A leucine on one helix of the target, UPF0297 protein C7438_0584 from Bacillota, lay in the middle of the site, with a second leucine and an isoleucine nearby and charged residues around them. The binder was a 112-residue nanobody. Every structure and every change in binding described here was predicted computationally, and none was confirmed by measurement.

Target sequence: MEPTDQTRTFSWGEGGEADLVRDILTDVYAALEEKGYDPVGQLVGYLLTGEPAYIPRHRQARNLIRKIPRDRLLEFLVRDYLTREVYPRLSPSAGTSSPDEGKGPSAPGERS

Starting nanobody: EVQLVESGGGLVQAGGSLRLSCVASGITVEDNEMAWYRQPPGNERDWVATIIGRYLLYADSVKGRFTVSRDNAKNTLYLQMNSLEPEDTATYYCWDDDNKIWGQGTLVTVSS

Structure prediction before any mutation:
Amino acid sequence: MEPTDQTRTFSWGEGGEADLVRDILTDVYAALEEKGYDPVGQLVGYLLTGEPAYIPRHRQARNLIRKIPRDRLLEFLVRDYLTREVYPRLSPSAGTSSPDEGKGPSAPGERS
Amino acid sequence: EVQLVESGGGLVQAGGSLRLSCVASGITVEDNEMAWYRQPPGNERDWVATIIGRYLLYADSVKGRFTVSRDNAKNTLYLQMNSLEPEDTATYYCWDDDNKIWGQGTLVTVSS
């Protein structure tokens, strides 16, 4: 979604935290790119050390990223990745065949 | 030189409304993290609300009753206070977080 002129309201600890983190990270990422940084490298440095200087003051990015407790930011990122990429491989529904191999399931007795 | 001048305080009955203003010079309020704090009589200053970029943050005690906003053409920060309660009685301060500057404060008294 394109940014709008509408102001966003948030209170940490209420529903919608994931959307707020996403919005703040989107704004911070854009600020990092505009200043010529590698956004992933700078965000990793910030997460590892807590040093705000990894994030530029441009577009309020430094102050914005600091509104999210660093441990909650890490939890959000870890949970998001695990939920999207890891947990589906562990579930019983992961037995669904890869789409690249089959034209559909064969009847169970055809090859025996 | 950065200066912040609050106005709009006064005596109001419980349930009433007031709008506080904070006129800034030496900075652009749109480009800074700006906040309202309040100091009840005999107590420490408490955070009330913050405006940073397009984001608004509120203390739980004022959420839904207070609205922070700004007028960029007038370089002015506002705090609209509705449904006032006696517990809202305090001196209200404008804060520029980027420069660490306080205004002089404006007194709000809410009678029961």

Numbering runs sequentially along each chain, without an antibody scheme. The nanobody's CDR2 reached the target's central Leu64 and the helix bearing Leu20, Asp23, Ile24 and Asp27, and also paired backbones with the target's N-terminal stretch. CDR1 met the target's Gln60, Asn63 and Lys67.

The first step was Ile52Val, at a CDR2 residue resting on the target's Gln60, Asn63 and Leu64. According to the structural model, the swap left binding about the same, and it was not kept. Valine lost Asn63 but still reached the other two, so the extra carbon appeared dispensable.

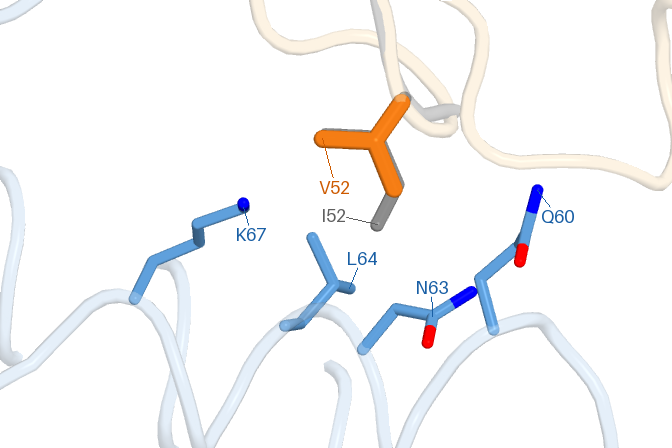
Ile52Val beside Gln60, Asn63, Leu64 and Lys67, with the old side chain gray, the new one orange and target residues blue. Throughout, dashed lines are the polar contacts of just the one model drawn; the description keeps to bonds found in a majority of the models.

Next came Asp31Ser/Glu33Trp/Tyr55Phe. In CDR1, Asp31 had hydrogen-bonded through its backbone to the target's Gln60, while Glu33 hydrogen-bonded to Asn63 and formed a salt bridge with Lys67. Tyr55, in CDR2, had touched the target's Arg8, Phe10, Leu20, Asp23, Ile24, Asp27 and Leu64, hydrogen-bonding to Asp27 and the Asp23 backbone. Set against the starting design, the variant's predicted binding was far inferior. No reliable pose emerged, and the three effects could not be separated.

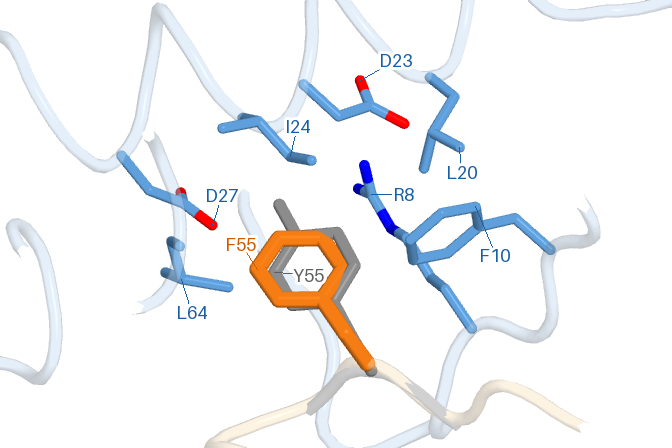
Tyr55Phe laid onto the earlier pose, near target Leu20, Asp23, Ile24, Asp27 and Leu64.

Glu33Phe/Tyr55Phe/Leu56Phe changed two of the same positions plus Leu56, which lay against the target's Thr7 and Thr9 and paired backbones with Arg8 and Phe10. Predicted affinity was sharply reduced. The binder again could not be placed with confidence, and losing the Glu33 charge was one possible cause.

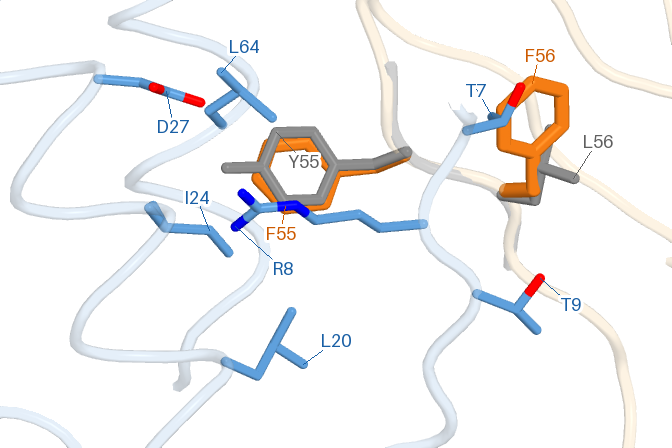
Tyr55Phe and Leu56Phe laid onto the earlier pose, near target Thr7, Arg8, Thr9 and Leu64.

Leu57Asp put a charge where a CDR2 leucine had touched the target's Phe10. The model suggested that affinity stayed roughly where it was, and the swap was dropped. Aspartate still touched Phe10, which implied that this contact depended little on a hydrophobic side chain.

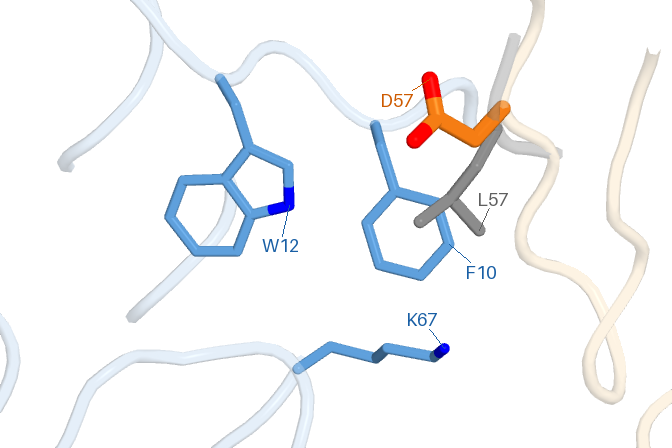
Leu57Asp with target Phe10, Trp12 and Lys67.

Arg54Tyr replaced a CDR2 arginine that formed a salt bridge with the target's Asp27 and both touched and paired backbones with Arg8. The variant was predicted to perform worse than the best design so far. Tyrosine retained only the backbone bond. The attraction to Asp27 had probably been worth more than any relief from separating two positive charges.

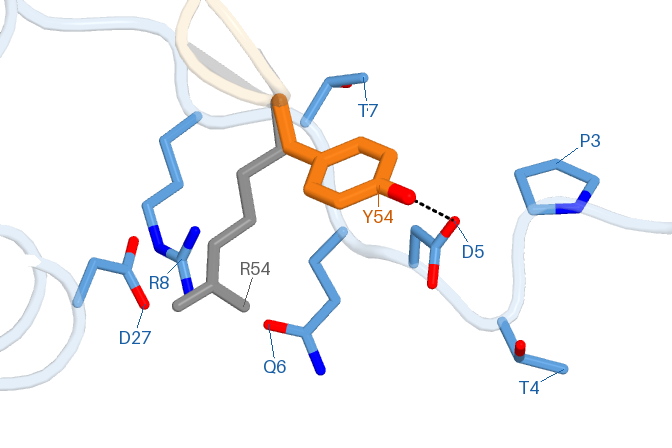
Arg54Tyr with target residues Pro3 to Arg8 and Asp27.

Glu33Lys/Arg54Ser/Asp97Tyr altered both of those salt-bridging residues and a CDR3 aspartate with no steady contact. According to the model, binding fell steeply. There was no dependable pose to inspect, though a lysine facing the target's Lys67 would be expected to repel it, and serine could not replace the charge pairing with Asp27.

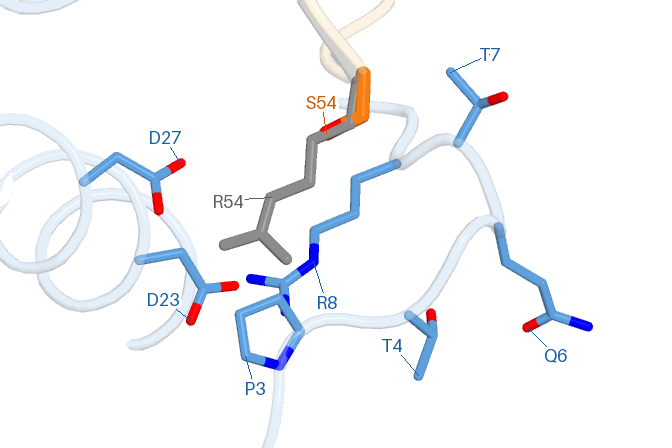
Arg54Ser laid onto the earlier pose, near target Arg8, Asp23 and Asp27.

Ile52Phe/Tyr55Asn/Leu56Arg changed both binder residues on the target's Leu64, along with the leucine beside Thr7 and Thr9. Against the best design so far, modelled binding was far inferior. The complex had no well-defined arrangement. Crowding at position 52 or lost hydrophobic cover at 55 and 56 might have contributed.

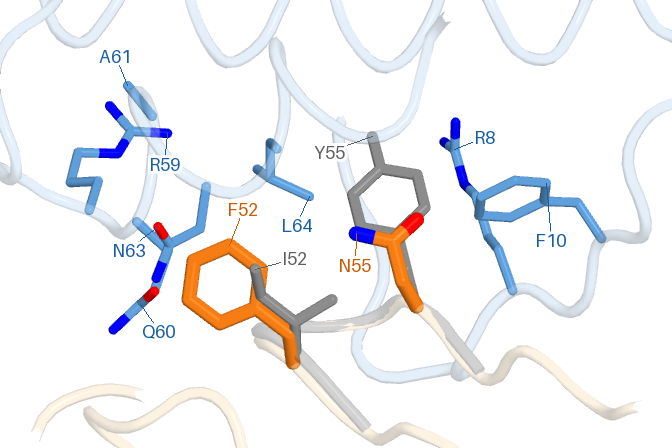
Tyr55Asn and Ile52Phe laid onto the earlier pose, near target Phe10, Gln60, Asn63 and Leu64.

Leu56Ile moved only the branch point of the side chain lying on the target's Thr7 and Thr9. Predicted affinity was reduced. The backbone pairing survived, but the Thr9 contact went, as did a hydrogen bond from framework Lys63 to the target's Ser11. Branching nearer the backbone apparently suited this stretch less well.

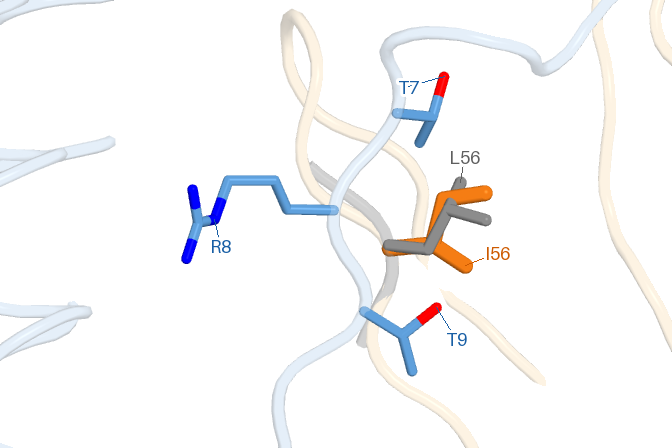
Leu56Ile with target Thr7, Arg8 and Thr9.

Arg54Gln/Tyr55Phe/Tyr58Asn changed both binder residues bonded to the target's Asp27, plus a CDR2 tyrosine resting on Thr9. The model suggested much lower affinity than before. It gave no trustworthy pose, but removing both polar links to Asp27 together was a plausible cost.

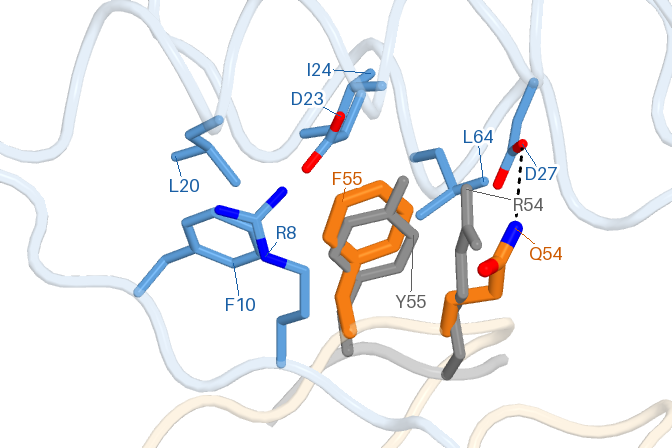
Tyr55Phe and Arg54Gln near target Arg8, Asp23, Asp27 and Leu64.

Asn32Leu/Arg54Lys/Tyr55Ile involved the same central pair and a CDR1 asparagine that grazed the target's Gln60. This form was predicted to perform far worse than the best design so far. No convincing pose was found, so retaining a positive charge at 54 had not sufficed in this combination.

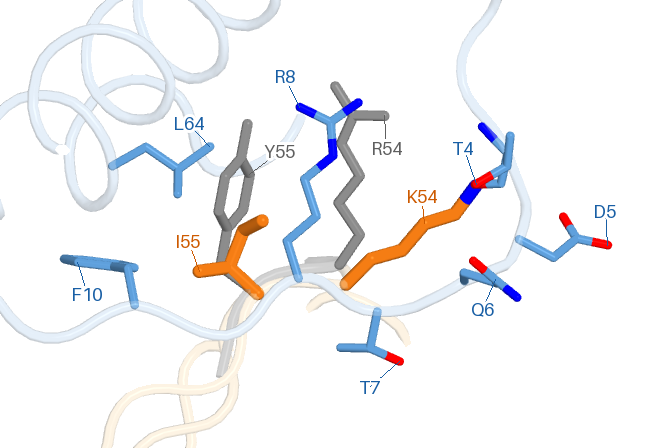
Tyr55Ile and Arg54Lys laid onto the earlier pose, near target Arg8, Phe10 and Leu64.

Asn32Ser/Tyr55Ile/Tyr58Thr shrank the side chains at the target's Gln60, hydrophobic center and Thr9, respectively. According to the model, binding decreased. The pose shifted, Thr58 only brushed Thr9, and Ile55 reached just Leu20, Asp23 and Leu64. Isoleucine probably covered the patch less fully than a ring, although it was not tested alone.

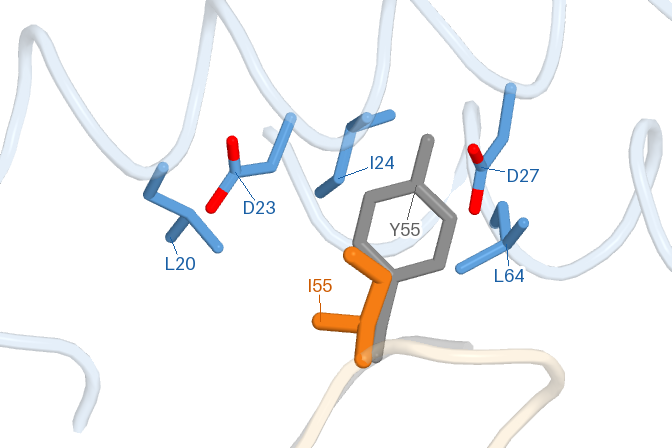
Tyr55Ile, with the old binder laid onto the new pose, near target Leu20, Asp23, Ile24, Asp27 and Leu64.

Gly53Ala added a methyl group at a CDR2 position with no steady target contact. Set against the best design so far, its predicted binding was superior, and it was carried forward. Alanine lightly touched the target's Arg59 and Leu64, while neighboring Arg54 gained a salt bridge with Asp23 and stopped resting on Arg8. The methyl may have filled a small gap or steadied the loop.

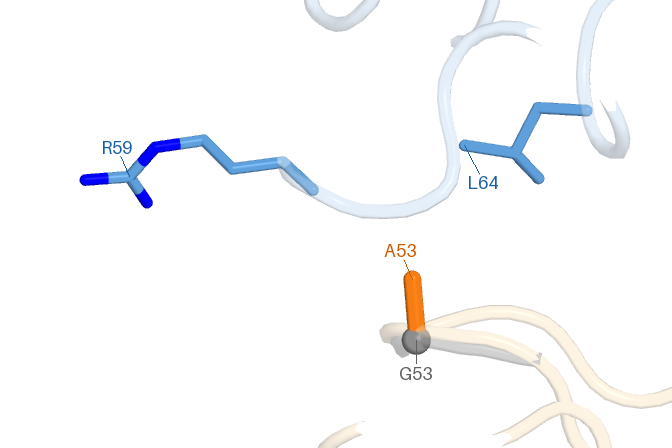
Gly53Ala with target Arg59 and Leu64.

On that background, Glu33Leu removed the carboxylate that engaged the target's Asn63 and Lys67. Predicted affinity was greatly reduced. This one swap left the binder without a reliable pose. Leucine could make neither polar bond, and the same loss may have contributed to every earlier result involving Glu33.

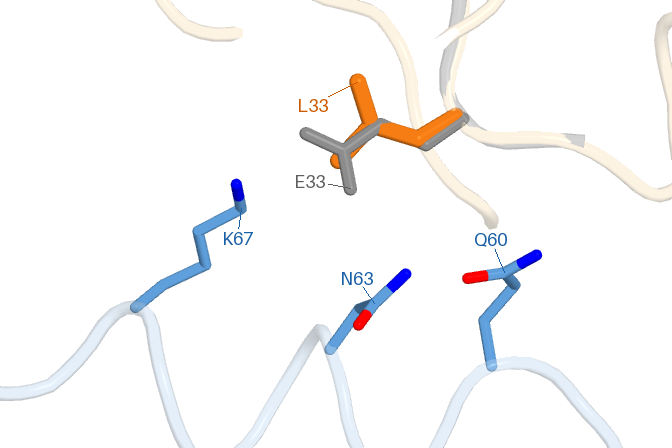
Glu33Leu laid onto the earlier pose, near target Gln60, Asn63 and Lys67.

Ile52Val/Tyr55Phe/Leu57Phe revisited the residues lying on the target's Leu64, across the helical patch and against Phe10. The model suggested higher affinity than before, and all three swaps were carried forward. Val52 touched Gln60 and Leu64. Phe55 lost the tyrosine's hydrogen bonds and its contacts with Arg8 and Phe10 but still covered the helices, and Phe57 now lay on Leu20 and Lys67.

The binder's Ala53 settled against Leu64, while Glu33 kept its salt bridge but lost its bond to Asn63. Fuller hydrophobic cover of the helices was the likely benefit, though no single swap could be credited. Phenylalanine at 55 was evidently acceptable here, with Glu33 and Arg54 both present.

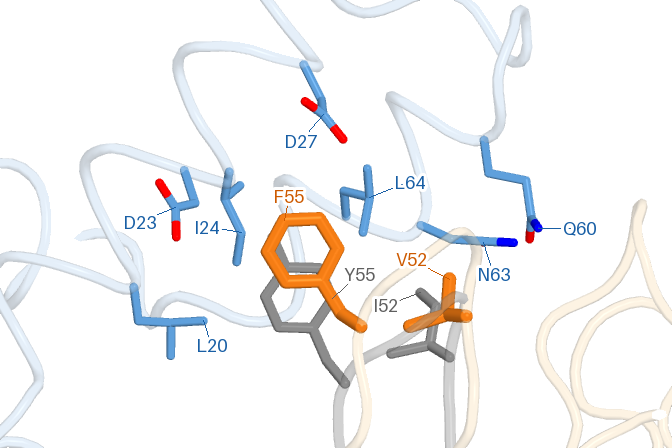
Tyr55Phe and Ile52Val with target Leu20, Asp23, Ile24, Asp27, Gln60 and Leu64.

Phe55His put a smaller, polar ring in place of the one covering the target's Leu20, Asp23, Ile24, Asp27 and Leu64. It was predicted to perform worse than the best design so far. Histidine hydrogen-bonded to Asp27 but lost Leu20, suggesting that hydrophobic coverage mattered more here than the added bond.

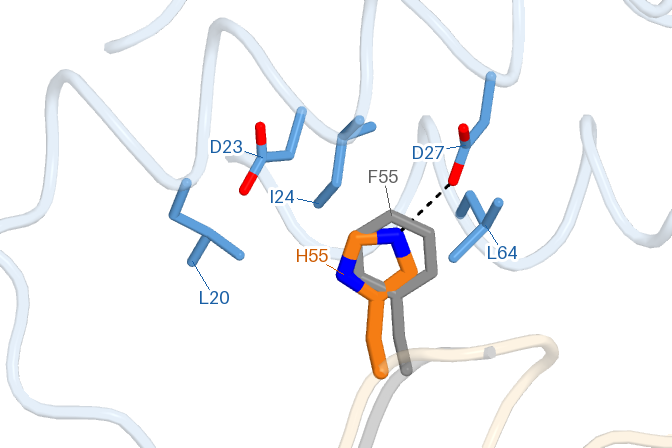
Phe55His with target Leu20, Asp23, Ile24, Asp27 and Leu64.

Asp31Ser/Thr50Val/Arg54Leu changed two residues that only skimmed the target's Gln60 and Lys67, and the arginine now bonded to Asp27 and the Asp23 backbone. According to the model, binding decreased greatly. The pose shifted, with Leu54 lying on the target's Thr7 and pairing backbones with Arg8, while the other two contacts stayed marginal. The lost salt bridge was the likeliest cause, consistent with Arg54Tyr.

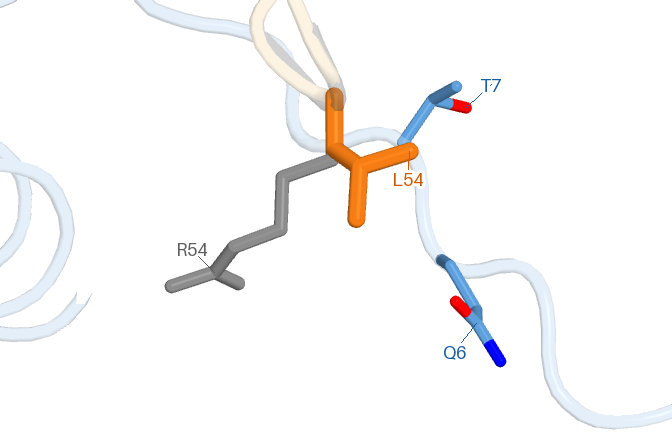
Arg54Leu, with the old binder laid onto the new pose, near target Gln6 and Thr7.

The best design overall carried Ile52Val/Gly53Ala/Tyr55Phe/Leu57Phe. Its predicted binding was far better than that of the start, with moderate confidence in the modelled interface.

Final nanobody: EVQLVESGGGLVQAGGSLRLSCVASGITVEDNEMAWYRQPPGNERDWVATIVARFLFYADSVKGRFTVSRDNAKNTLYLQMNSLEPEDTATYYCWDDDNKIWGQGTLVTVSS

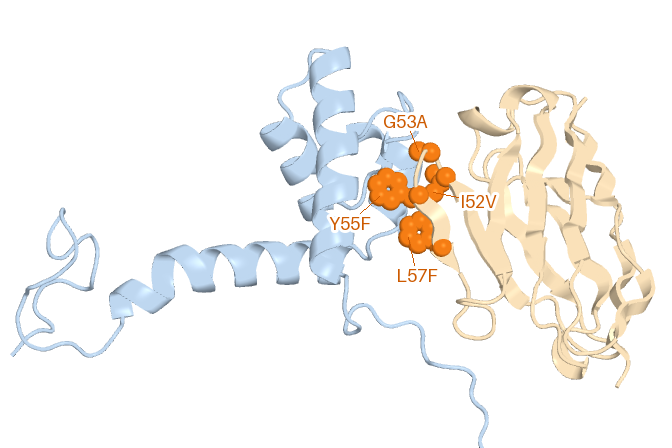
The final complex, with the target pale blue, the binder pale orange and side chains that differ from the start as orange spheres.

For this target, the predictions favored a hydrophobic CDR2 center between two salt bridges. Binder position 55 suited a large aromatic ring over the target's Leu20, Ile24 and Leu64. It was supported by alanine at 53 and valine or isoleucine at 52, both against Leu64. Phenylalanine at 57 reached Leu20 and Lys67, though its benefit was never isolated. At the edges, the models favored glutamate at 33 for the target's Lys67 and arginine at 54 for Asp27. The CDR1 backbone held the target's Gln60, and CDR3 Asp98 hydrogen-bonded to Asn63.

The predictions argued against removing either charge, since every variant that replaced Glu33 or Arg54 fared worse. They also disfavored smaller side chains than phenylalanine at 55, whether polar or aliphatic, and isoleucine in place of Leu56, at least while it lay along the target's N-terminal stretch.